Student: The target is a DUF5997 family protein from Allokutzneria, with this sequence: MKSPKSQTMKPSTAAKKLEVYLEATPAEFQEGVVSREELNALQADPPQWLRDLRRDGPFPRQVLALKLGVSISGLARGGITEALTSDQVEEIKAANPDWLRRERSVQVETLKEAARLKQRKAAQDH

The starting design is a 66-residue minibinder: SAFIQFLIDIAYELGDEPFRKALERIKAAEDAGEYTDDDEAELEDLIDEHGDYLKLRIIKWRLANQ

Predicted complex (target, then binder):
């Protein structure tokens, strides 16, 4: 039984905070609840399985989106429905498919619009 | 929070009832002082699922409410 003093979270929530793909974690990690203390311990001193997942994947969508330079919705539009390993990510980058180029452009335009909004706000404050 | 209410308002604009109902449940938990890490993770997933449009709306809202 986990400590009653700690806020607990689902394994899916903990995996998200650790930036790893839940289904690739050890079975015992997936089978219980995760306390804040356990999460903090994993972050402070990552075991080998956590280091391996962070390095090689398979990666969760949040990490894939960052690695490919696209949004999470852009991954979906590109047909990426599964977690991918580091090797698979590099293969996609090397292939540089039309959807990847398109989605990277969408992300760049989103960032440009955000910068424009911040610039307009700064000008209004003067 | 005013932020989650803003997201609820957008869900009404979109006519997206599953999105709105999930946001209302999360806001109710927040108002009751029962907001958890699981609620935060769900909120982040909901925002990510609604893509670049919502993210720009959030940026504009945050700039206006500084």
């Amino acid at each position: 039984m986990k400590s009653p003093k700690s806020q607990t979270m689902k394994p899916s929530t903990a995996a998200k905070k650790l930036e790893v793909y839940l289904e690739a974690t050890p079975a015992e990690f997936q089978e219980g609840v995760v306390s804040r203390e356990e999460l903090n311990a994993l972050q402070a001193d990552p075991p080998q399985w956590l280091r391996d997942l962070r390095r090689d994947g398979p990666f969760p969508r949040q990490v894939l989106a960052l690695k490919l330079g696209v949004s999470i919705s852009g991954l979906a539009r590109g047909g990426i429905t599964e977690a991918l390993t580091s090797d698979q990510v590099e293969e996609i980058k090397a292939a540089n498919p039309d959807w990847l180029r398109r989605e990277r452009s969408v992300q760049v335009e989103t960032l440009k619009e955000a910068a424009r909004l911040k610039q307009r706000k700064a000008a209004q404050d003067h | 929070s005013a932020f989650i209410q803003f997201l609820i308002d957008i869900a009404y604009e979109l006519g997206d009832e599953p999105f709105r109902k999930a946001l209302e449940r999360i806001k109710a938990a927040e108002d009751a002082g029962e907001y958890t890490d699981d609620d935060e993770a769900e909120l982040e997933d909901l925002i990510d699922e609604h893509g670049d449009y919502l993210k720009l709306r959030i940026i504009k809202w945050r700039l206006a409410n500084q």

What is the site like?

Tutor: It includes a lysine-rich stretch near the target's N-terminus, a middle region around Ile72 and Arg77, and a helix near the C-terminus. The binder's acidic helix 3 faces the lysine-rich stretch, while its helix 4 lies against target Thr110, Ala114 and Leu117. All structures and binding outcomes here are computed predictions, not observations. Each mutant is made from, and compared with, the best design so far, called the parent sequence.

Student: What is the predicted consequence of K60N for target engagement?

Tutor: Probably little or none. Lys60, on binder helix 4, only grazes target Leu117, and asparagine likewise just brushes Leu117 and Arg120. Neither appears to contribute much, and the parent sequence stays.

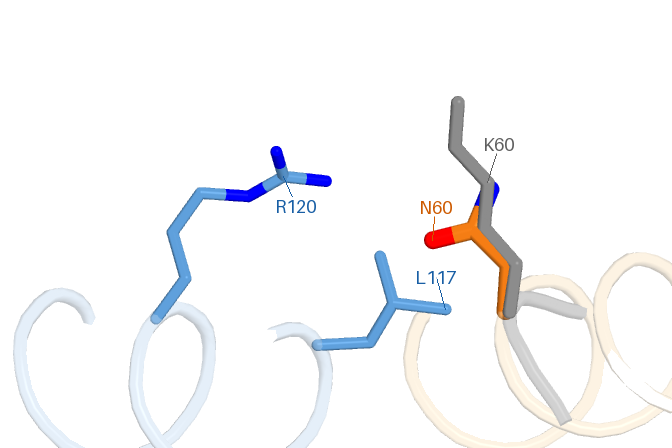
K60N is shown near target Leu117 and Arg120, with the old side chain gray, the new one orange and target residues blue. The close-ups each come from a single predicted structure, whose polar contacts are dashed; some don't hold up in repeat predictions, and the text doesn't count them.

Student: Does A41E raise, lower or preserve binding?

Tutor: It lowers predicted binding. Binder Ala41, on helix 3, rests against target Thr13 and Lys16. Glutamate keeps those contacts and adds a salt bridge to Lys16, but the interface shifts. Binder Glu49 gains a salt bridge to target Arg61, while Glu44 loses target Lys16 and Asp52 loses target Ser71 and Arg77. Fitting in the longer side chain may cost more than its charge earns.

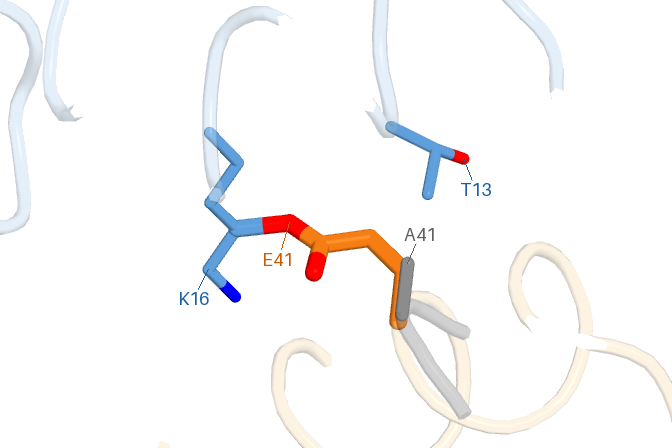
A41E is shown with target Thr13 and Lys16.

Student: In the model, do T36Q and D38E together tighten or loosen the complex?

Tutor: They loosen the modelled complex greatly, and the binder can no longer be placed reliably. Its loop residue Thr36 hardly reaches target Gln7, but Asp38 nestles against target Met9 and Lys10, hydrogen bonding to the Lys10 backbone and to Thr13. Glutamate's extra carbon could spoil that geometry, although this mutant cannot separate the two changes.

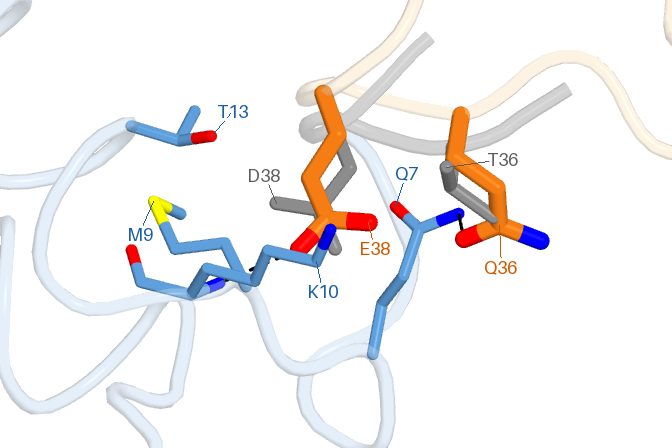
T36Q and D38E are shown with target Gln7, Met9, Lys10 and Thr13.

Student: Does E44P strengthen or weaken the complex?

Tutor: It is predicted to weaken it severely. Binder Glu44 leans on target Lys16, whereas proline makes no lasting contact, and binder Leu56 also loses target Thr110. Proline lacks the backbone hydrogen needed inside a helix, so it probably distorts helix 3.

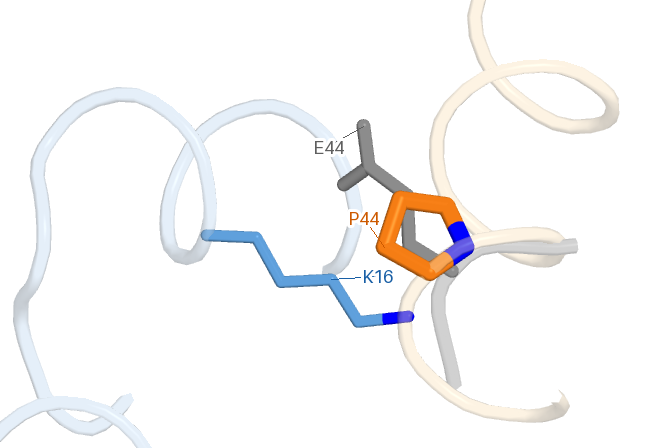
E44P is shown beside target Lys16.

Student: What's the verdict on D38W?

Tutor: Very unfavourable, with much weaker predicted binding and no trustworthy bound arrangement. This time binder position 38 changes alone. A bulky indole cannot accept hydrogen bonds from the target's Lys10 backbone and Thr13 as aspartate does, which suggests that Asp38 is an anchor.

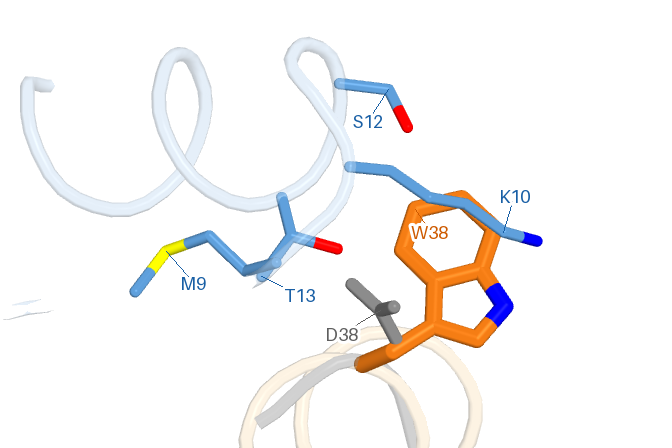
D38W is laid onto the parent's pose beside target Met9, Lys10, Ser12 and Thr13.

Student: Does D52P weaken or strengthen binding?

Tutor: It strengthens predicted binding, and D52P enters the parent sequence. Binder Asp52 hydrogen bonds to target Ser71 and forms a salt bridge with Arg77; proline trades these for packing against Thr110. Elsewhere, binder Glu49 gains packing and a salt bridge with target Arg61, while binder Asp37 loses its bridge to Lys17. Position 52 lies at the start of helix 4, where proline's rigid ring is generally well tolerated and may help seat the helix.

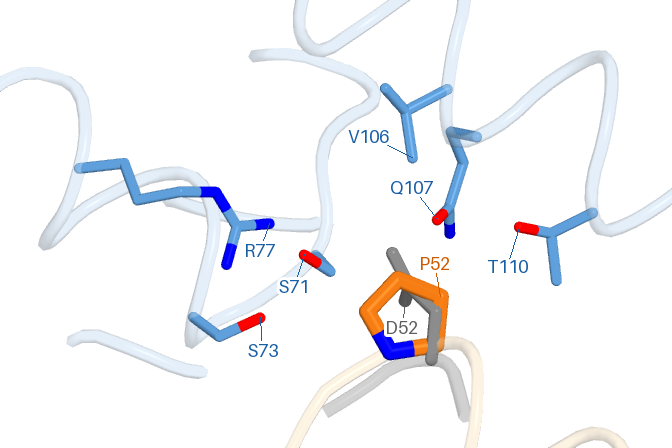
D52P is shown with target Ser71, Ser73, Arg77, Val106, Gln107 and Thr110.

Student: What should I expect from L56W for target engagement?

Tutor: Probably far weaker engagement, by the prediction. Leu56, on binder helix 4, fits against target Thr110, Glu113 and Ala114, while tryptophan only skims Glu113. Binder Pro52 also loses Thr110, and Asp45 and Glu49 lose contacts with target Arg61. The ring seems too large to let the helices sit together.

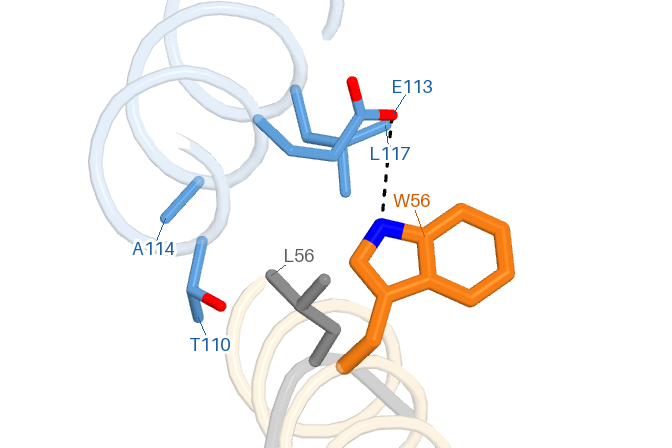
L56W is shown with target Thr110, Glu113, Ala114 and Leu117.

Student: Is binding raised, lowered or preserved by A41Y?

Tutor: Sharply lowered in the model. Tyrosine touches target Thr13 and Lys16 just as alanine does, but binder Glu44 loses its contact with Lys16. The same loss accompanies A41E, suggesting that larger side chains crowd this spot.

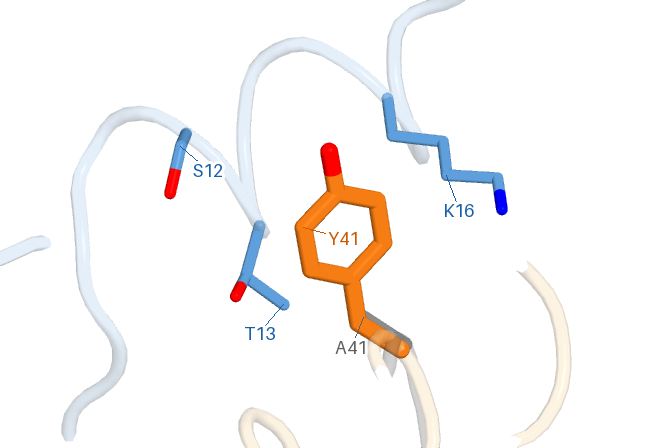
A41Y is shown with target Ser12, Thr13 and Lys16.

Student: Do K55F and K60R together tighten or loosen the modelled complex?

Tutor: They are predicted to tighten it, and both join the parent sequence. On binder helix 4, Lys55 has no stable partner, whereas phenylalanine covers target Thr110, Leu111 and Ala114, a largely nonpolar patch suited to an aromatic ring. Arg60 keeps lysine's contact with target Leu117 and adds a salt bridge to Glu113. Either change could help, and neither is tested alone.

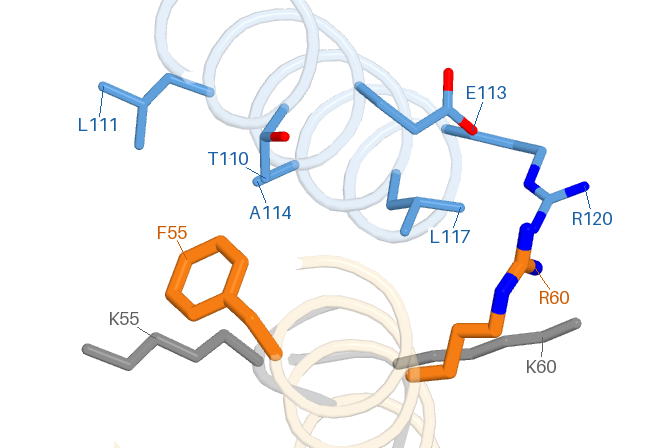
K55F and K60R are shown with target Thr110, Leu111, Glu113, Ala114, Leu117 and Arg120.

Student: Does P52L strengthen or weaken the complex?

Tutor: It weakens the computed complex greatly. Binder Pro52 touches target Thr110, and leucine reaches Ser71, Val106 and Gln107 as well, so the contacts alone don't explain the drop. Perhaps proline's value lies in shaping the backbone, which neither leucine nor aspartate constrains in the same way.

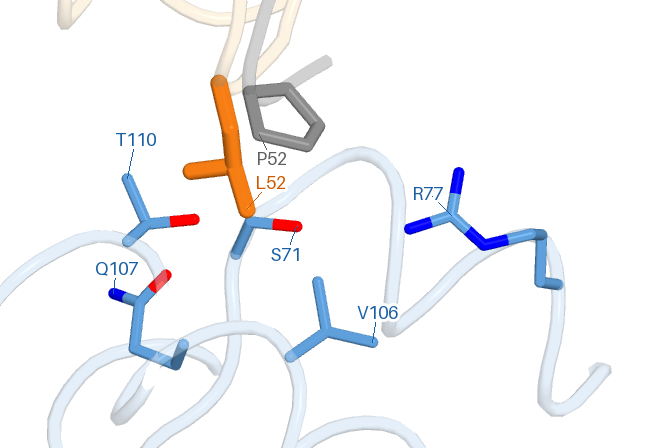
P52L is shown with target Ser71, Arg77, Val106, Gln107 and Thr110.

Student: What's the verdict on E49D?

Tutor: Neutral, with predicted binding about the same. Glu49, at the end of binder helix 3, lies against target Arg61 and pairs with its charge. The shorter aspartate gives up the packing but keeps the salt bridge, so charge may matter more than length here. The parent sequence retains Glu49.

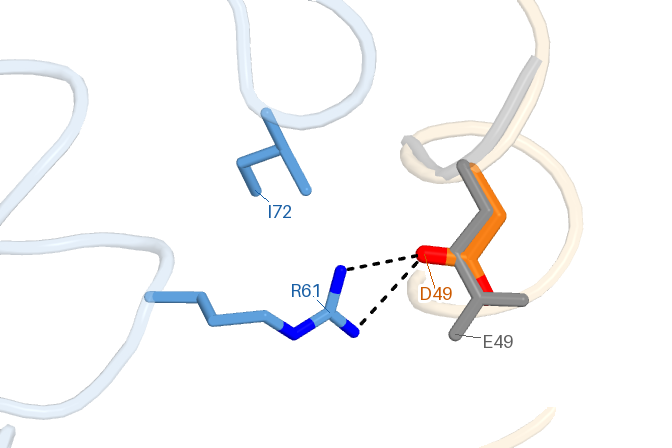
E49D is shown with target Arg61 and Ile72.

Student: Does I10V weaken or strengthen binding?

Tutor: Neither; predicted binding is roughly steady. Position 10 is on binder helix 1, where neither isoleucine nor the slightly smaller valine keeps contact with the target. The change is not carried forward.

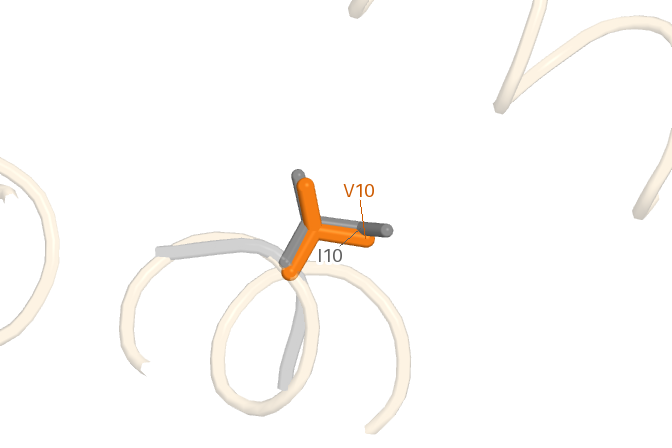
I10V is shown with no target residue close enough to draw.

Student: What is predicted for target engagement with A41L and E44D together?

Tutor: Probably weaker engagement in the model. Binder Leu41 keeps alanine's contacts with target Thr13 and Lys16, but Asp44 lacks glutamate's contact with Lys16, and binder Phe55 slips off target Ala114. This fits a preference for a small residue at 41, though shortening residue 44 could also be responsible.

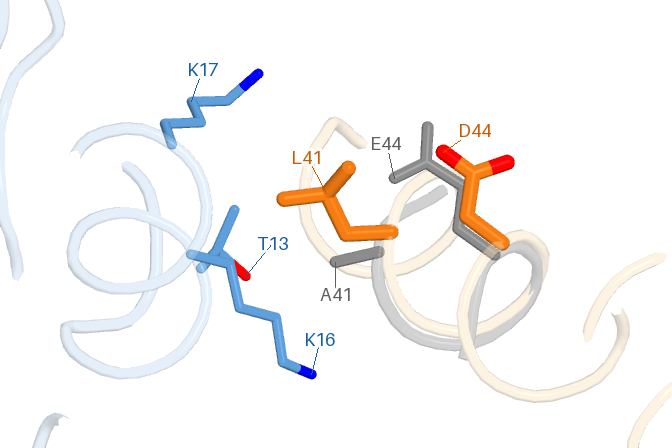
A41L and E44D are shown with target Thr13, Lys16 and Lys17.

Student: Does I59R raise, lower or preserve binding?

Tutor: It is expected to lower it. Ile59, on binder helix 4, sits against target Leu117 and Lys118, while arginine contacts Ala114 instead. New contacts from binder Phe3, Tyr35 and Leu43 to target Met1 do not make up the difference. A positive charge probably suits this greasy, lysine-flanked surface less well than a hydrophobic side chain does.

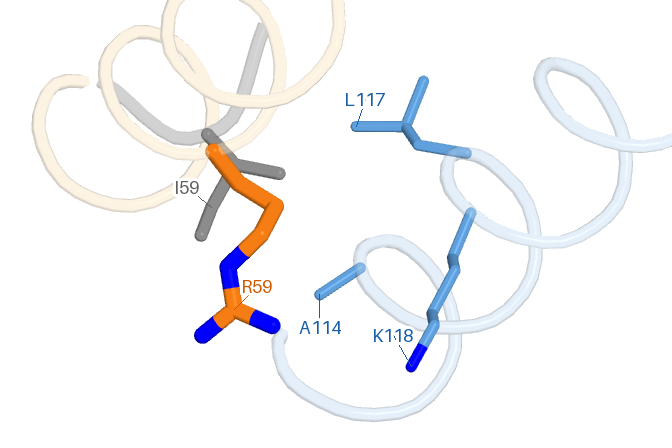
I59R is shown with target Ala114, Leu117 and Lys118.

Student: In the model, does T36Y tighten or loosen the complex?

Tutor: Neither; the modelled complex is about as tight. In the binder's loop, Thr36 now rests on target Ser6, and tyrosine finds no lasting partner, so that contact looks dispensable. This tolerance also points toward D38E as the trouble in the earlier pair, without proving it. Thr36 stays.

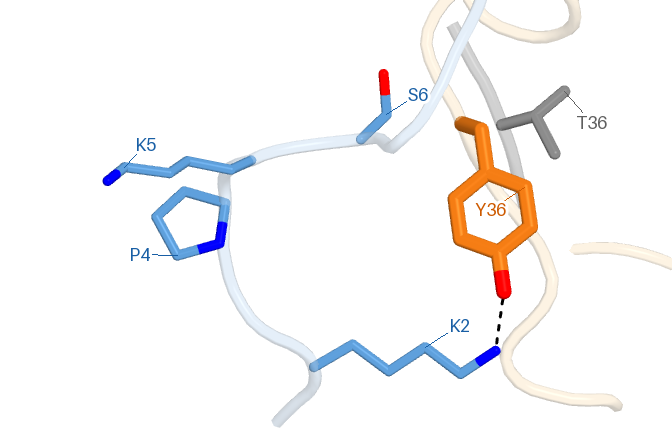
T36Y is shown with target Lys2, Pro4, Lys5 and Ser6.

Student: Does L63M strengthen or weaken the complex?

Tutor: It is predicted to do neither. Leu63, late in binder helix 4, touches target Leu117, Lys118 and Lys121. Methionine loses Leu117 but stays against the lysines, whose long carbon chains offer nonpolar surface. It seems an adequate substitute, though the parent sequence keeps leucine.

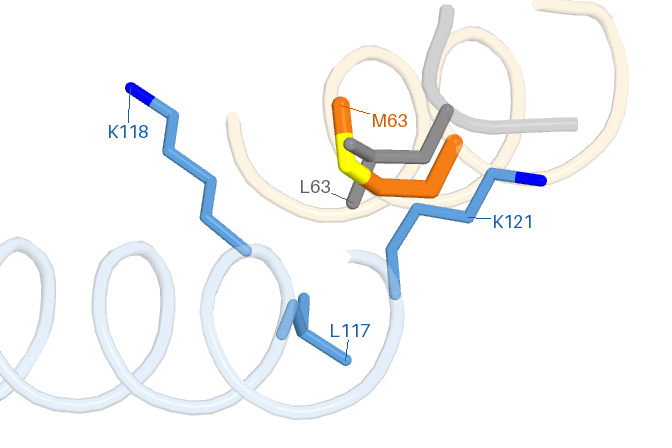
L63M is shown with target Leu117, Lys118 and Lys121.

Student: And the verdict on L63A?

Tutor: Unfavourable, with weaker predicted binding. Alanine still touches target Lys121 and makes a backbone hydrogen bond with it, but no longer reaches Leu117 or Lys118. Binder Arg60 loses Leu117 too. Set beside methionine, this suggests that position 63 needs nonpolar bulk.

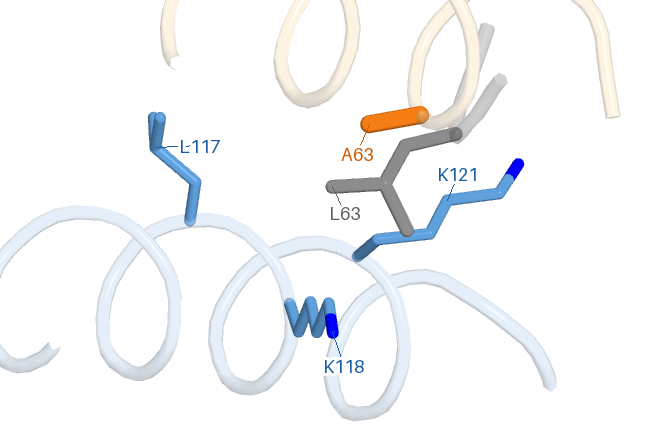
L63A is shown with target Leu117, Lys118 and Lys121.

Student: Do E49D and R62N together weaken or strengthen binding?

Tutor: Neither; computed binding holds about steady. Binder Asp49 again keeps the salt bridge to target Arg61 without glutamate's packing. Position 62, on binder helix 4, makes no persistent target contact as arginine or asparagine. Neither change is kept.

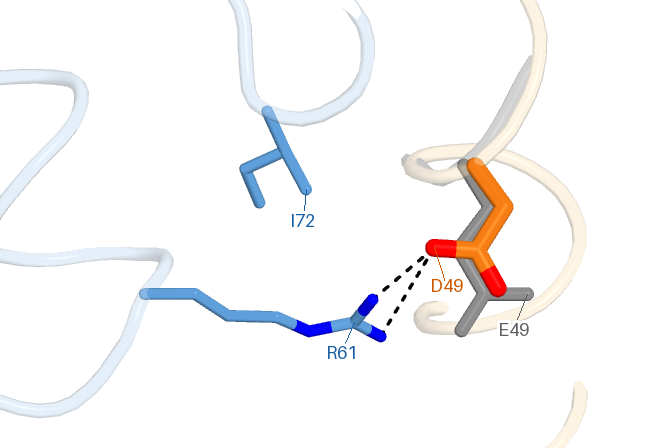
E49D is shown beside target Arg61 and Ile72.

Student: Which design is best overall?

Tutor: The one carrying D52P, K55F and K60R. It is predicted to bind far better than the start, and its interface is modelled with confidence. Its sequence is: SAFIQFLIDIAYELGDEPFRKALERIKAAEDAGEYTDDDEAELEDLIDEHGPYLFLRIIRWRLANQ

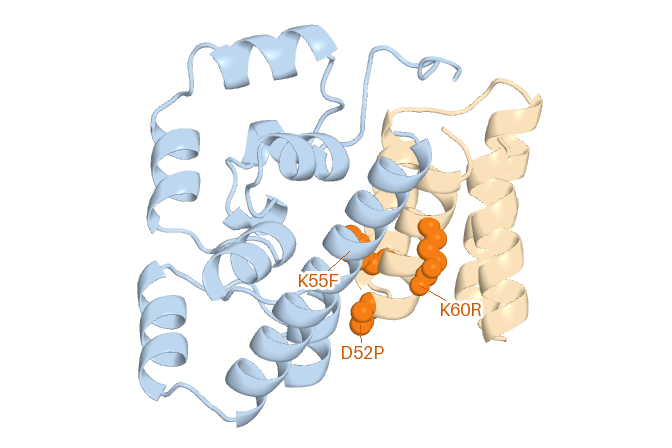
The whole final complex is shown with the target pale blue, the binder pale orange and side chains that differ from the start as orange spheres.

Student: So what does this target want from a binder?

Tutor: The predictions favour an acidic helix 3 facing the target's basic residues. Binder Asp37 pairs with target Arg36, Asp45 with Lys16 and Arg61, and either acid at position 49 with Arg61. Binder Asp38 appears to supply precise hydrogen bonds to the target's Lys10 backbone and Thr13, while a small Ala41 seems to leave room for Glu44 against target Lys16.

On helix 4, they favour proline at 52 followed by a hydrophobic face. Binder Phe55, Leu56, Ile59 and leucine or methionine at 63 cover the target helix from Thr110 to Lys121, with binder Arg60 reaching target Glu113. Phe55 and Arg60 are supported only as a pair.

The predictions argue against replacing binder Asp38 or Pro52, enlarging Ala41, and placing proline at 44, tryptophan at 56, arginine at 59 or alanine at 63. Positions 10, 36 and 62 look more forgiving. At the interface, side-chain size and backbone shape appear to matter more than simply touching more of the target.